Researcher: Start with an arginine. It sits on the target's C-terminal helix, beside a strongly greasy strand, and any binder landing here has to deal with its positive charge. What are the two chains?

Modeller: The target is a DUF2187 domain-containing protein, and the binder is a nanobody. Numbering simply counts along each chain.

Target sequence: MKIGKIEIKEGDKIRFMIGIRIFIGTIKQITEYNDVIVEDLLGNIIAFKPRNAKFIQLLTEEEWNRILERYNQNKK

Starting binder sequence: QVQLQESGGGLVQAGGSLRLSCAASGSTSSIEFMGWYRQAPGKEREFVAGIFSDGNTNYADSVKGRFTISRDNDTVYLQMNSLKPEDTAVYYCAADPLTGNVGGLDGVYWGQGTQVTVSS

The two are predicted to dock like this:
Amino acid sequence: MKIGKIEIKEGDKIRFMIGIRIFIGTIKQITEYNDVIVEDLLGNIIAFKPRNAKFIQLLTEEEWNRILERYNQNKK
Amino acid sequence: QVQLQESGGGLVQAGGSLRLSCAASGSTSSIEFMGWYRQAPGKEREFVAGIFSDGNTNYADSVKGRFTISRDNDTVYLQMNSLKPEDTAVYYCAADPLTGNVGGLDGVYWGQGTQVTVSS
């Protein structure tokens, strides 16, 4: 699936904004109707349409690992 | 628990400049995103500029080229140049921590706001 200059697929790590909130997670599914299904760091399922999101960014493995380190340090 | 304190607002003539500051305190190591939002009378709060923990920045189209966000430790700055009357608003600092990515009322921390007024 293409979003502007970005091509996304299942398994990609993604960061995006809906309204005033930042969401970060793994793409679990892209539906026939262009719904992107994301599992966040807490296991919640978030569905969005790309046209409703801002600042959509694919995260590199290094960026994702840094985010996971901070998440794990702060969840306890 | 993160506390945010804005400063630097005020009255300025069109074409002028202001620099806003937002100091974060408390449990700041979990902050993934800090940013500036603004609300003009009778309008909804809107995104202005943000900076992620990795240094990536994003801007609303209405301020690109005029505003610059930067970060020094737990303090975020918004340099506002070429100000227009349309920029008049209360400016709010916000912080979105990783642990707040679950739904609920306490997912984003907000400052109290600082007034920016741009006279023509």

Modeller: That arginine is the target's R70. In the starting model, the binder's E32 in CDR1 forms salt bridges with R70 and with the target's R15. F33 and F52 rest against the target's I22, L98 in CDR3 covers I67 and Y71, and D96 pairs with R21. Structures and effects on binding alike are calculated here; no experiment stands behind either.

Researcher: The first mutant is S29T/D96E. S29 in CDR1 hydrogen-bonds to the target's N74, and D96 in CDR3 has its salt bridge with R21. What does the pair do?

Modeller: It is predicted to be neutral, so the starting design stays the incumbent. T29 loses the hydrogen bond and only grazes R70 and N74. E96 keeps the salt bridge, adds a hydrogen bond to the backbone of I22 and leans on that residue. The gain and the loss may offset each other.

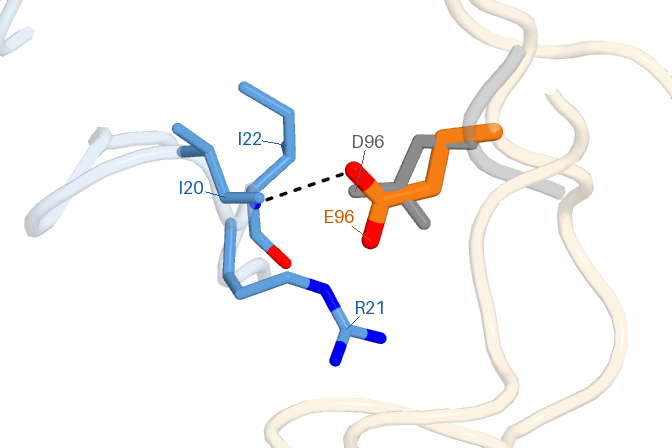
D96E in close-up, with the old side chain gray, the new one orange and the target's I20, R21 and I22 blue. These views use one predicted model apiece and draw its polar contacts as dashes; the description keeps to bonds found in a majority of the models.

Researcher: Next on the starting design is D96A/V108I. The first swap deletes the acid facing R21; the second enlarges V108, a CDR3 residue that just grazes R21.

Modeller: Predicted binding hardly moves, and the incumbent stands. Neither A96 nor I108 holds a lasting contact with the target. The salt bridge at 96 therefore looks dispensable in this setting, though the second swap could be masking a small cost.

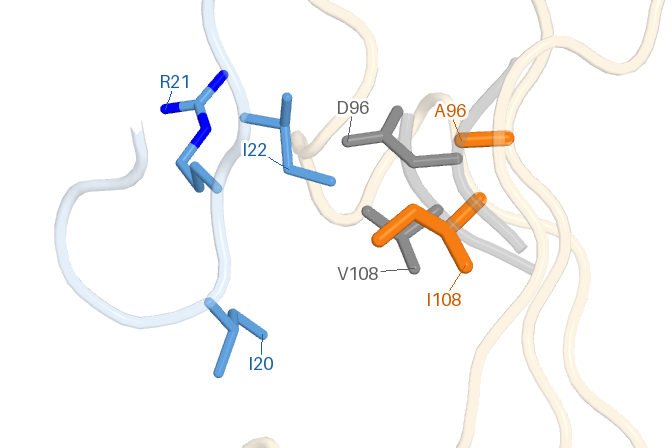
D96A and V108I beside the target's I20, R21 and I22.

Researcher: Now F52D/G100Q. F52 in CDR2 lies against the target's R15 and I22, while G100 in CDR3 touches nothing consistently.

Modeller: Again the prediction is neutral, with no change of incumbent. D52 forms a salt bridge with R15, but E32 and D54 both lose theirs to that arginine, and D54 pairs with the target's R66 instead. Q100 brushes R21. Perhaps the acids are just sharing the same positive charges differently.

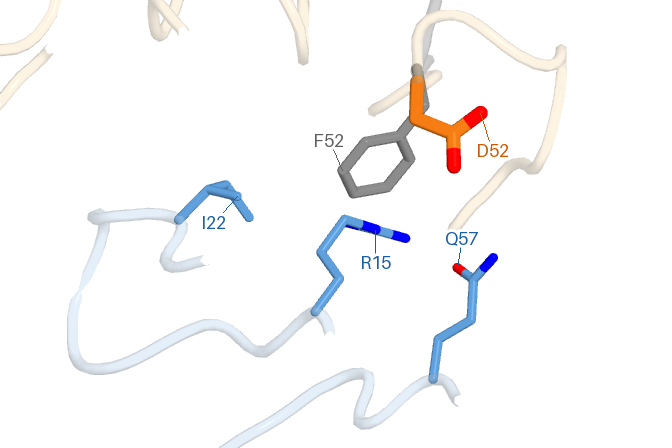
F52D beside the target's R15, I22 and Q57.

Researcher: Four swaps come together in E32D/N58A/T99N/V108F. E32 has its two salt bridges and also lies along I24 and I67. N58 in CDR2 sits on the target's F55, T99 in CDR3 sits on N74, and V108 grazes R21.

Modeller: The modelled interaction gets stronger, and this mutant becomes the incumbent. D32 stays against R70, A58 stays on F55, N99 now meets I24, and F108 reaches I22. F52 also gains contact with F55, while S29 loses its hydrogen bond to N74. The larger aromatic ring on greasy I22 probably contributes, but four swaps at once leave the credit undivided.

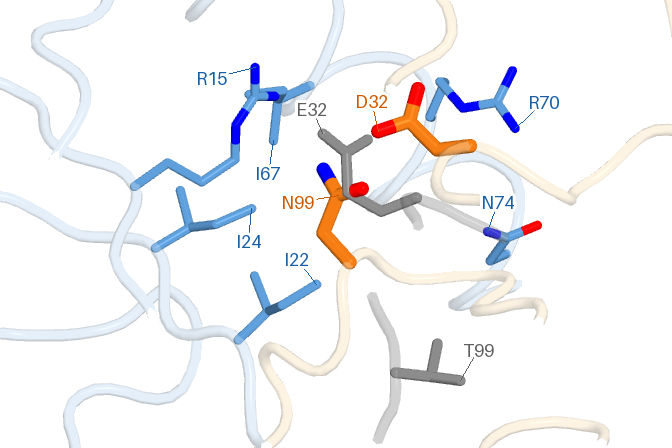
E32D and T99N among the target's R15, I22, I24, I67, R70 and N74.

Researcher: On that new incumbent, take S29Q/F52Q/N56R/L105A. S29 grazes R70, F52 covers R15, I22 and F55, N56 in CDR2 hydrogen-bonds to the target's E63, and L105 in CDR3 rests on R21.

Modeller: This is expected to hurt badly, and the incumbent is kept. The prediction can't settle on a placement, so there are no new contacts to interpret. Two greasy side chains are lost together, F52 and L105, which may explain much of it; the individual shares are unknown.

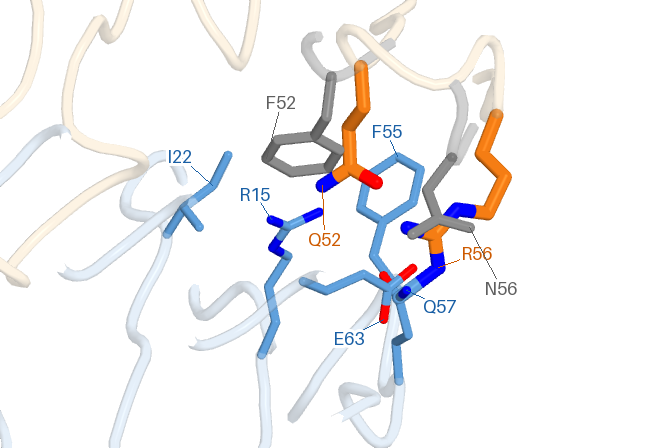
F52Q and N56R near the target's R15, I22, F55, Q57 and E63.

Researcher: What about S29F/G107Y? S29 still only grazes R70, and G107 in CDR3 has no lasting partner.

Modeller: Predicted binding is stronger, and the pair is carried forward. F29 settles against N74, S30 and S53 each gain a hydrogen bond to R70, and I31 loses a backbone one to it. Y107 finds no lasting partner. The extra surface of F29 is a plausible source of the gain, though G107Y isn't ruled out.

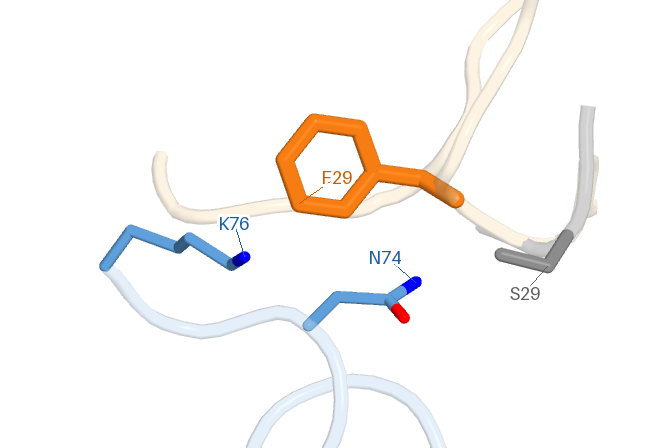
S29F near the target's N74 and K76, with the old binder laid onto the new pose.

Researcher: F52L/D54S/V102H/L105F is the next mutant. F52 covers R15, I22 and F55. D54 in CDR2 pairs with R15 despite sitting near the like-charged E63. V102 in CDR3 touches I24 and L41, and L105 touches I20.

Modeller: Predicted binding is much weaker, so the incumbent holds. Once more the model offers no dependable placement. Removing the acid that pairs with R15 is a likely cost, as is trading the ring at 52 for a smaller side chain, but the four effects can't be separated.

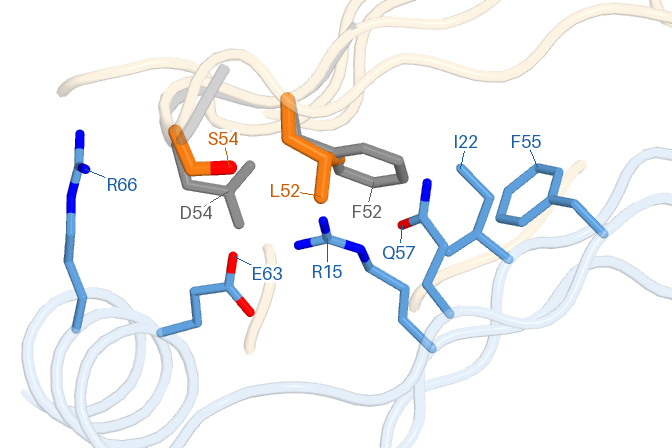
F52L and D54S, laid onto the earlier design's pose, near the target's R15, I22, F55, Q57, E63 and R66.

Researcher: Then D96S/V102S. D96 no longer has a steady partner in the incumbent, and V102 rests on I24 and L41.

Modeller: The pair is predicted to be deleterious, and the incumbent is unchanged. S96 is as idle as D96 was, while S102 merely grazes D40 and L42. S30 loses its hydrogen bond to R70, and Y37 its contact with M17. A small polar serine probably suits the greasy spot under V102 less well.

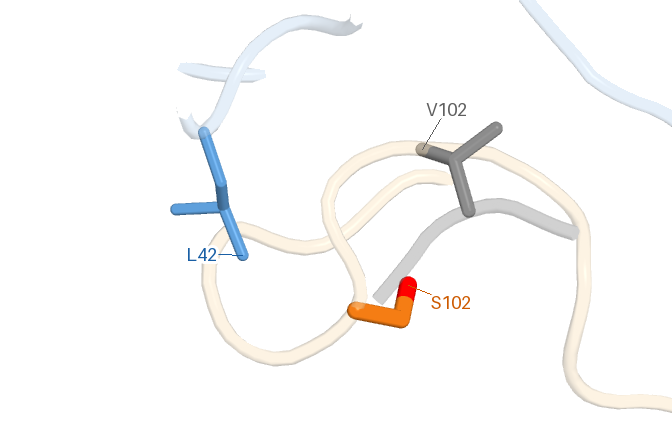
V102S near the target's L42, with the old binder laid onto the new pose.

Researcher: Consider F29W/N56T/L98V/G104A. F29 sits on N74, N56 hydrogen-bonds to E63, L98 covers I67, R70 and Y71, and G104 in CDR3 grazes I22.

Modeller: A large loss is predicted, and the incumbent remains. No trustworthy placement emerges. The shorter valine at 98 may cover the helix less well, but any of the four swaps could be responsible.

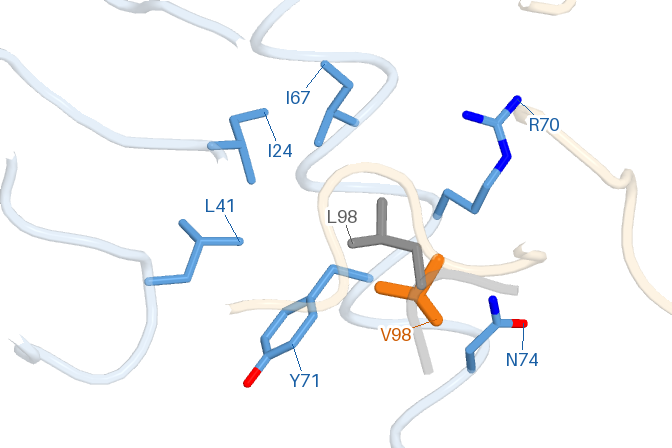
L98V near the target's I24, L41, I67, R70, Y71 and N74.

Researcher: P97F/L98P/N99V/F108Q rewrites much of CDR3. P97 makes a backbone hydrogen bond to N74, L98 covers I67, R70 and Y71, N99 sits on N74, and F108 sits on I22.

Modeller: The modelled interaction gets weaker, with the incumbent retained. The whole pose shifts: F97 grazes R21, P98 moves to I22, F23 and I24, V99 meets L41 and Y71, and Q108 lies on R21 and hydrogen-bonds to the backbone of I20. D96 regains its salt bridge with R21. The new contacts don't seem to repay those lost, and they don't show which swap matters most.

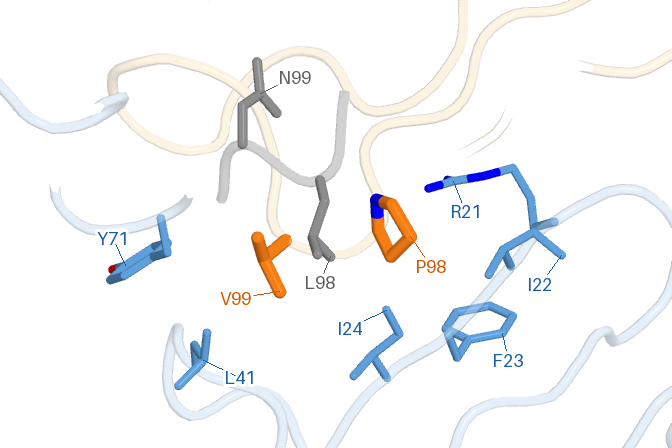
L98P and N99V near the target's R21, I22, F23, I24, L41 and Y71, with the old binder laid onto the new pose.

Researcher: P97F/V102S keeps only one of those swaps. P97 has its backbone bond to N74, and V102 its contacts with I24 and L41.

Modeller: Little changes in predicted binding, and the incumbent stays. F97 has no lasting partner, but S102 makes a backbone hydrogen bond to Y71, G103 joins L41 backbone to backbone, and L105 reaches I22. S30 loses R70. New backbone bonds may be making up for the lost greasy contact.

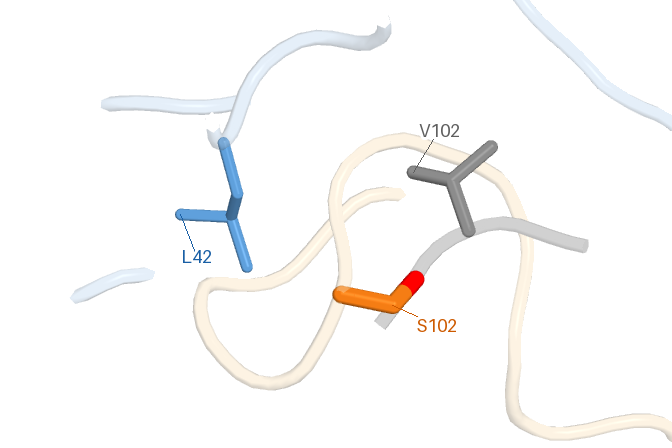
V102S near the target's L42, with the old binder laid onto the new pose.

Researcher: Back to CDR1 with D32E/F33L. D32 now has a salt bridge with R70, and F33 rests on I22.

Modeller: This one is expected to hurt a great deal, so the incumbent is kept. The model finds no reliable placement. Since E32 keeps the negative charge, losing the aromatic ring at 33 is the likelier problem, but this mutant alone can't prove it.

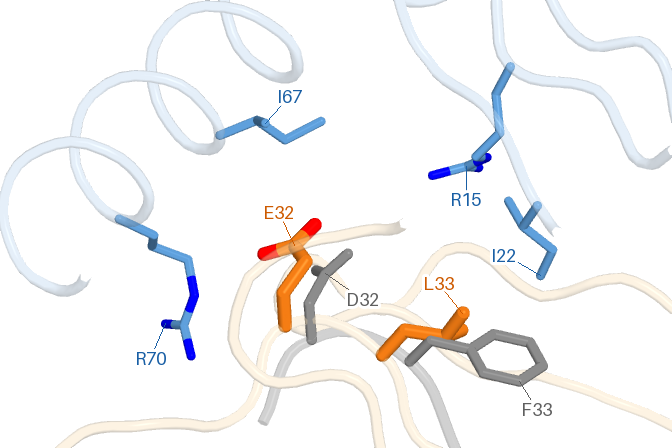
D32E and F33L near the target's R15, I22, I67 and R70.

Researcher: L98R is a single swap, so it should read more cleanly. L98 covers I67, R70 and Y71.

Modeller: Predicted binding is weaker, and the incumbent stands. R98 only grazes N74, and Y37 loses M17. The swap gives up a greasy contact and brings a positive charge towards the target's positive R70, which probably accounts for the loss.

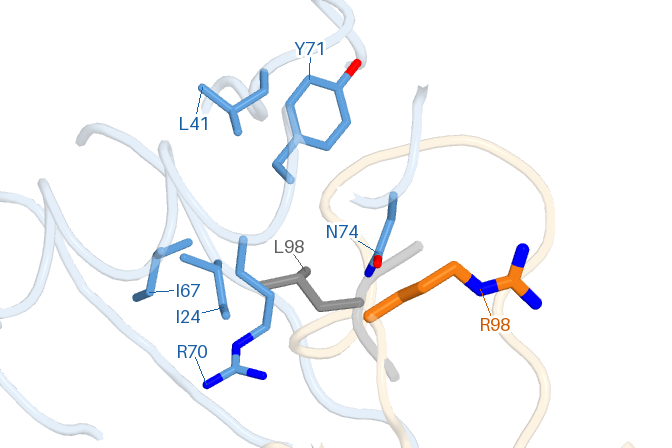
L98R near the target's I24, L41, I67, R70, Y71 and N74.

Researcher: D96S/P97F pairs two swaps already seen in other company. D96 has no steady partner, and P97 has the backbone bond to N74.

Modeller: Together they are predicted to be beneficial, and the mutant becomes the incumbent. Neither new side chain holds the target. Instead, V102 makes a backbone hydrogen bond to Y71, while G103 and L105 pair backbone to backbone with L41 and I22. S30 and D32 lose contacts with R70. The gain may come through the loop's backbone, but the contacts don't say how the swaps bring that about.

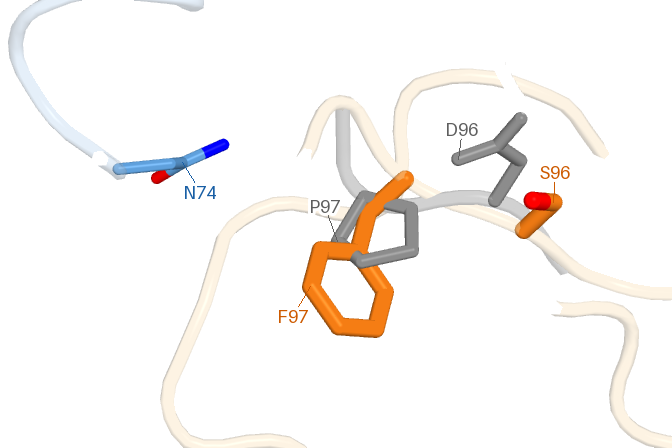
D96S and P97F near the target's N74.

Researcher: F108H is another single swap on the new incumbent. F108 rests on I22.

Modeller: It is expected to help, and it is carried forward. H108 stays on I22 and adds a hydrogen bond to the backbone of I20. Y37 also bonds to that backbone, and Y107 now engages R21, while L105 loses its backbone bond to I22. Histidine is both aromatic and polar, which probably suits this spot.

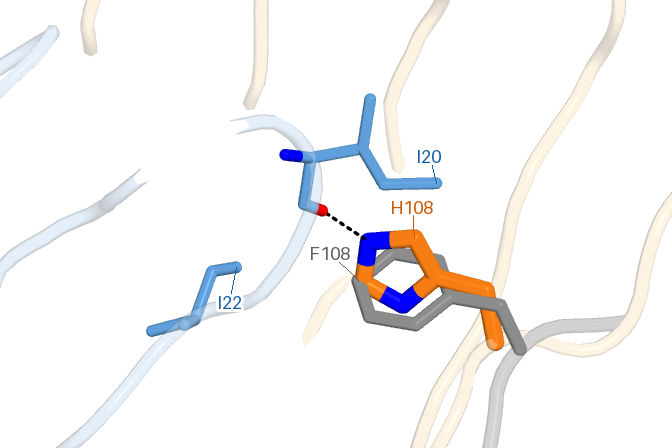
F108H near the target's I20 and I22.

Researcher: N101D/H108F undoes that swap and adds an acid. N101 in CDR3 grazes L42 and K76, while H108 has I22 and the backbone of I20.

Modeller: The modelled interaction weakens, leaving the incumbent in place. D101 grazes the same two residues, F108 keeps only I22, and Y107 lets go of R21. Losing the histidine's polar contact is a reasonable explanation, although N101D could also contribute.

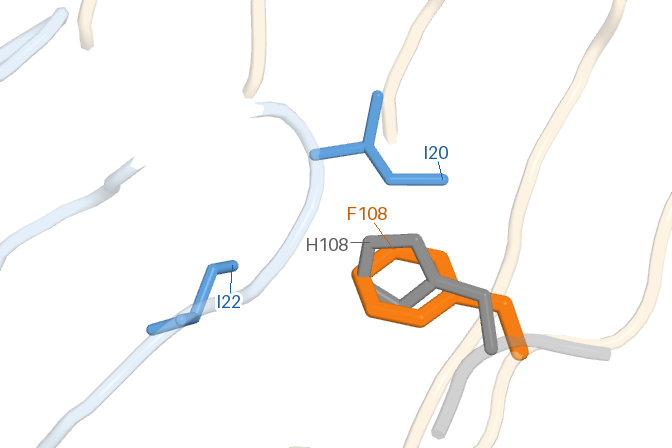
H108F near the target's I20 and I22.

Researcher: F29H/A58F/G103F/G104Y adds a lot of bulk. F29 sits on N74 and K76, and A58 on F55. G103 has backbone bonds to L41 and Y71, and G104 grazes I24 and Y71.

Modeller: The predicted effect is strongly deleterious, and the incumbent holds. H29 has no lasting contact, F58 covers F55 and Q57, F103 meets D40, and Y104 meets F23. The backbone bonds at 103 disappear, as do Y37's contacts with M17 and I20. Large side chains in place of two glycines probably disturb the loop, though the other swaps may add to the damage.

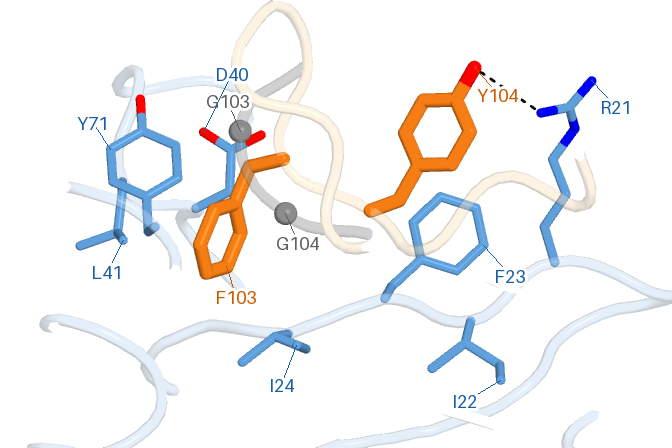
G103F and G104Y near the target's R21, I22, F23, I24, D40, L41 and Y71.

Researcher: D32E/S53Y returns to R70. D32 has a salt bridge with it, and S53 in CDR2 a hydrogen bond.

Modeller: Predicted binding is stronger, and this mutant takes over as the incumbent. E32 keeps the salt bridge and Y53 lies against R70, while H108 loses its contact with I22. A broad aromatic side chain beside the arginine probably helps, but the two swaps aren't separated.

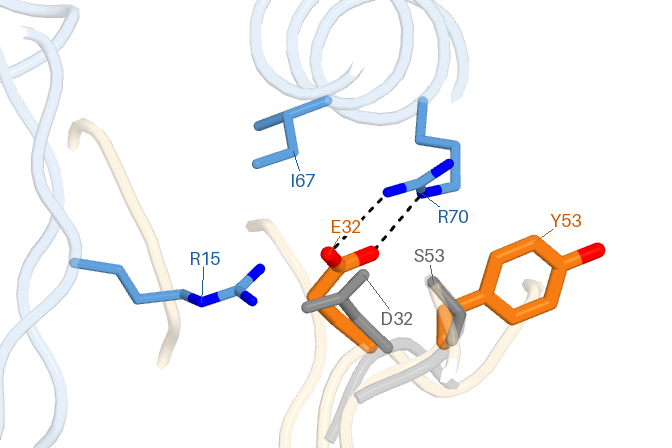
D32E and S53Y near the target's R15, I67 and R70.

Researcher: And N99T/V102G? N99 grazes Y71, and V102 now grazes R21, D40, L42 and N44.

Modeller: The prediction is neutral, so the incumbent stays. T99 grazes Y71 and N74, G102 makes a backbone hydrogen bond to R21, and G100 loses its backbone bond to Y71. One backbone bond may simply be replacing another.

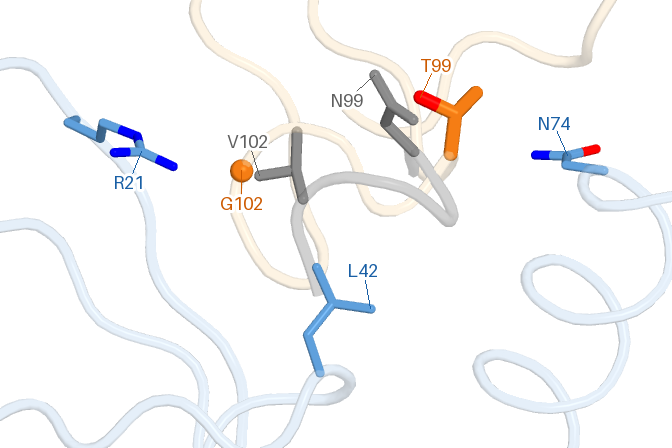
N99T and V102G near the target's R21, L42 and N74.

Researcher: Which design finishes as the overall best?

Modeller: The D32E/S53Y mutant, with a confident modelled interface and much stronger predicted binding than the start. Position 32 is back to its original glutamate.

Final binder sequence: QVQLQESGGGLVQAGGSLRLSCAASGSTFSIEFMGWYRQAPGKEREFVAGIFYDGNTAYADSVKGRFTISRDNDTVYLQMNSLKPEDTAVYYCAASFLNGNVGGLDYHYWGQGTQVTVSS

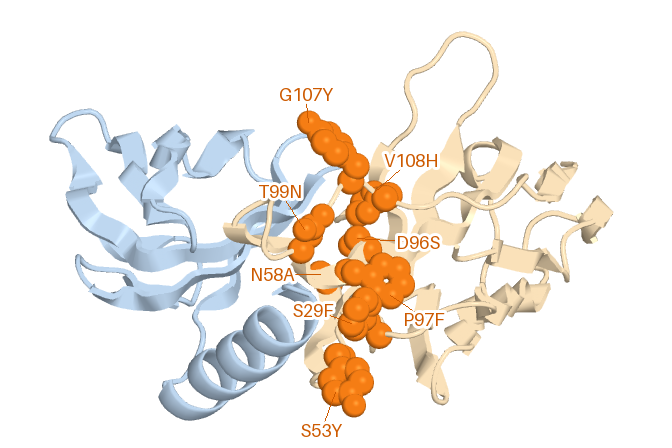
The whole final complex, with the target pale blue, the binder pale orange and the side chains that differ from the start as orange spheres.

Researcher: So what does this target want from a binder?

Modeller: The predictions favor an acid at 32 for R70; aspartate and glutamate both appear in improved designs. D54 offers a matching charge to R15, and its one replacement sits in a mutant that fares far worse. Beside those charges, the greasy strand wants aromatic rings at 33 and 52. The evidence at 52 is mixed, because F52D is neutral on the starting design while leucine and glutamine appear only in heavily losing combinations.

L98 is the clearest greasy anchor: arginine alone weakens predicted binding there, and valine and proline both sit in losing mutants. At 108, the predictions favor a ring that can also hydrogen-bond, since histidine beats phenylalanine in a single swap. F29, Y53 and Y107 all belong to the final design, but each arrives with a partner, so their separate worth is open.

Positions 96 and 99 tolerate several side chains, and the effect of F97 depends on its company. What the predictions advise against is positive charge near R70, bulk at glycines 103 and 104, and trimming several greasy contacts at once.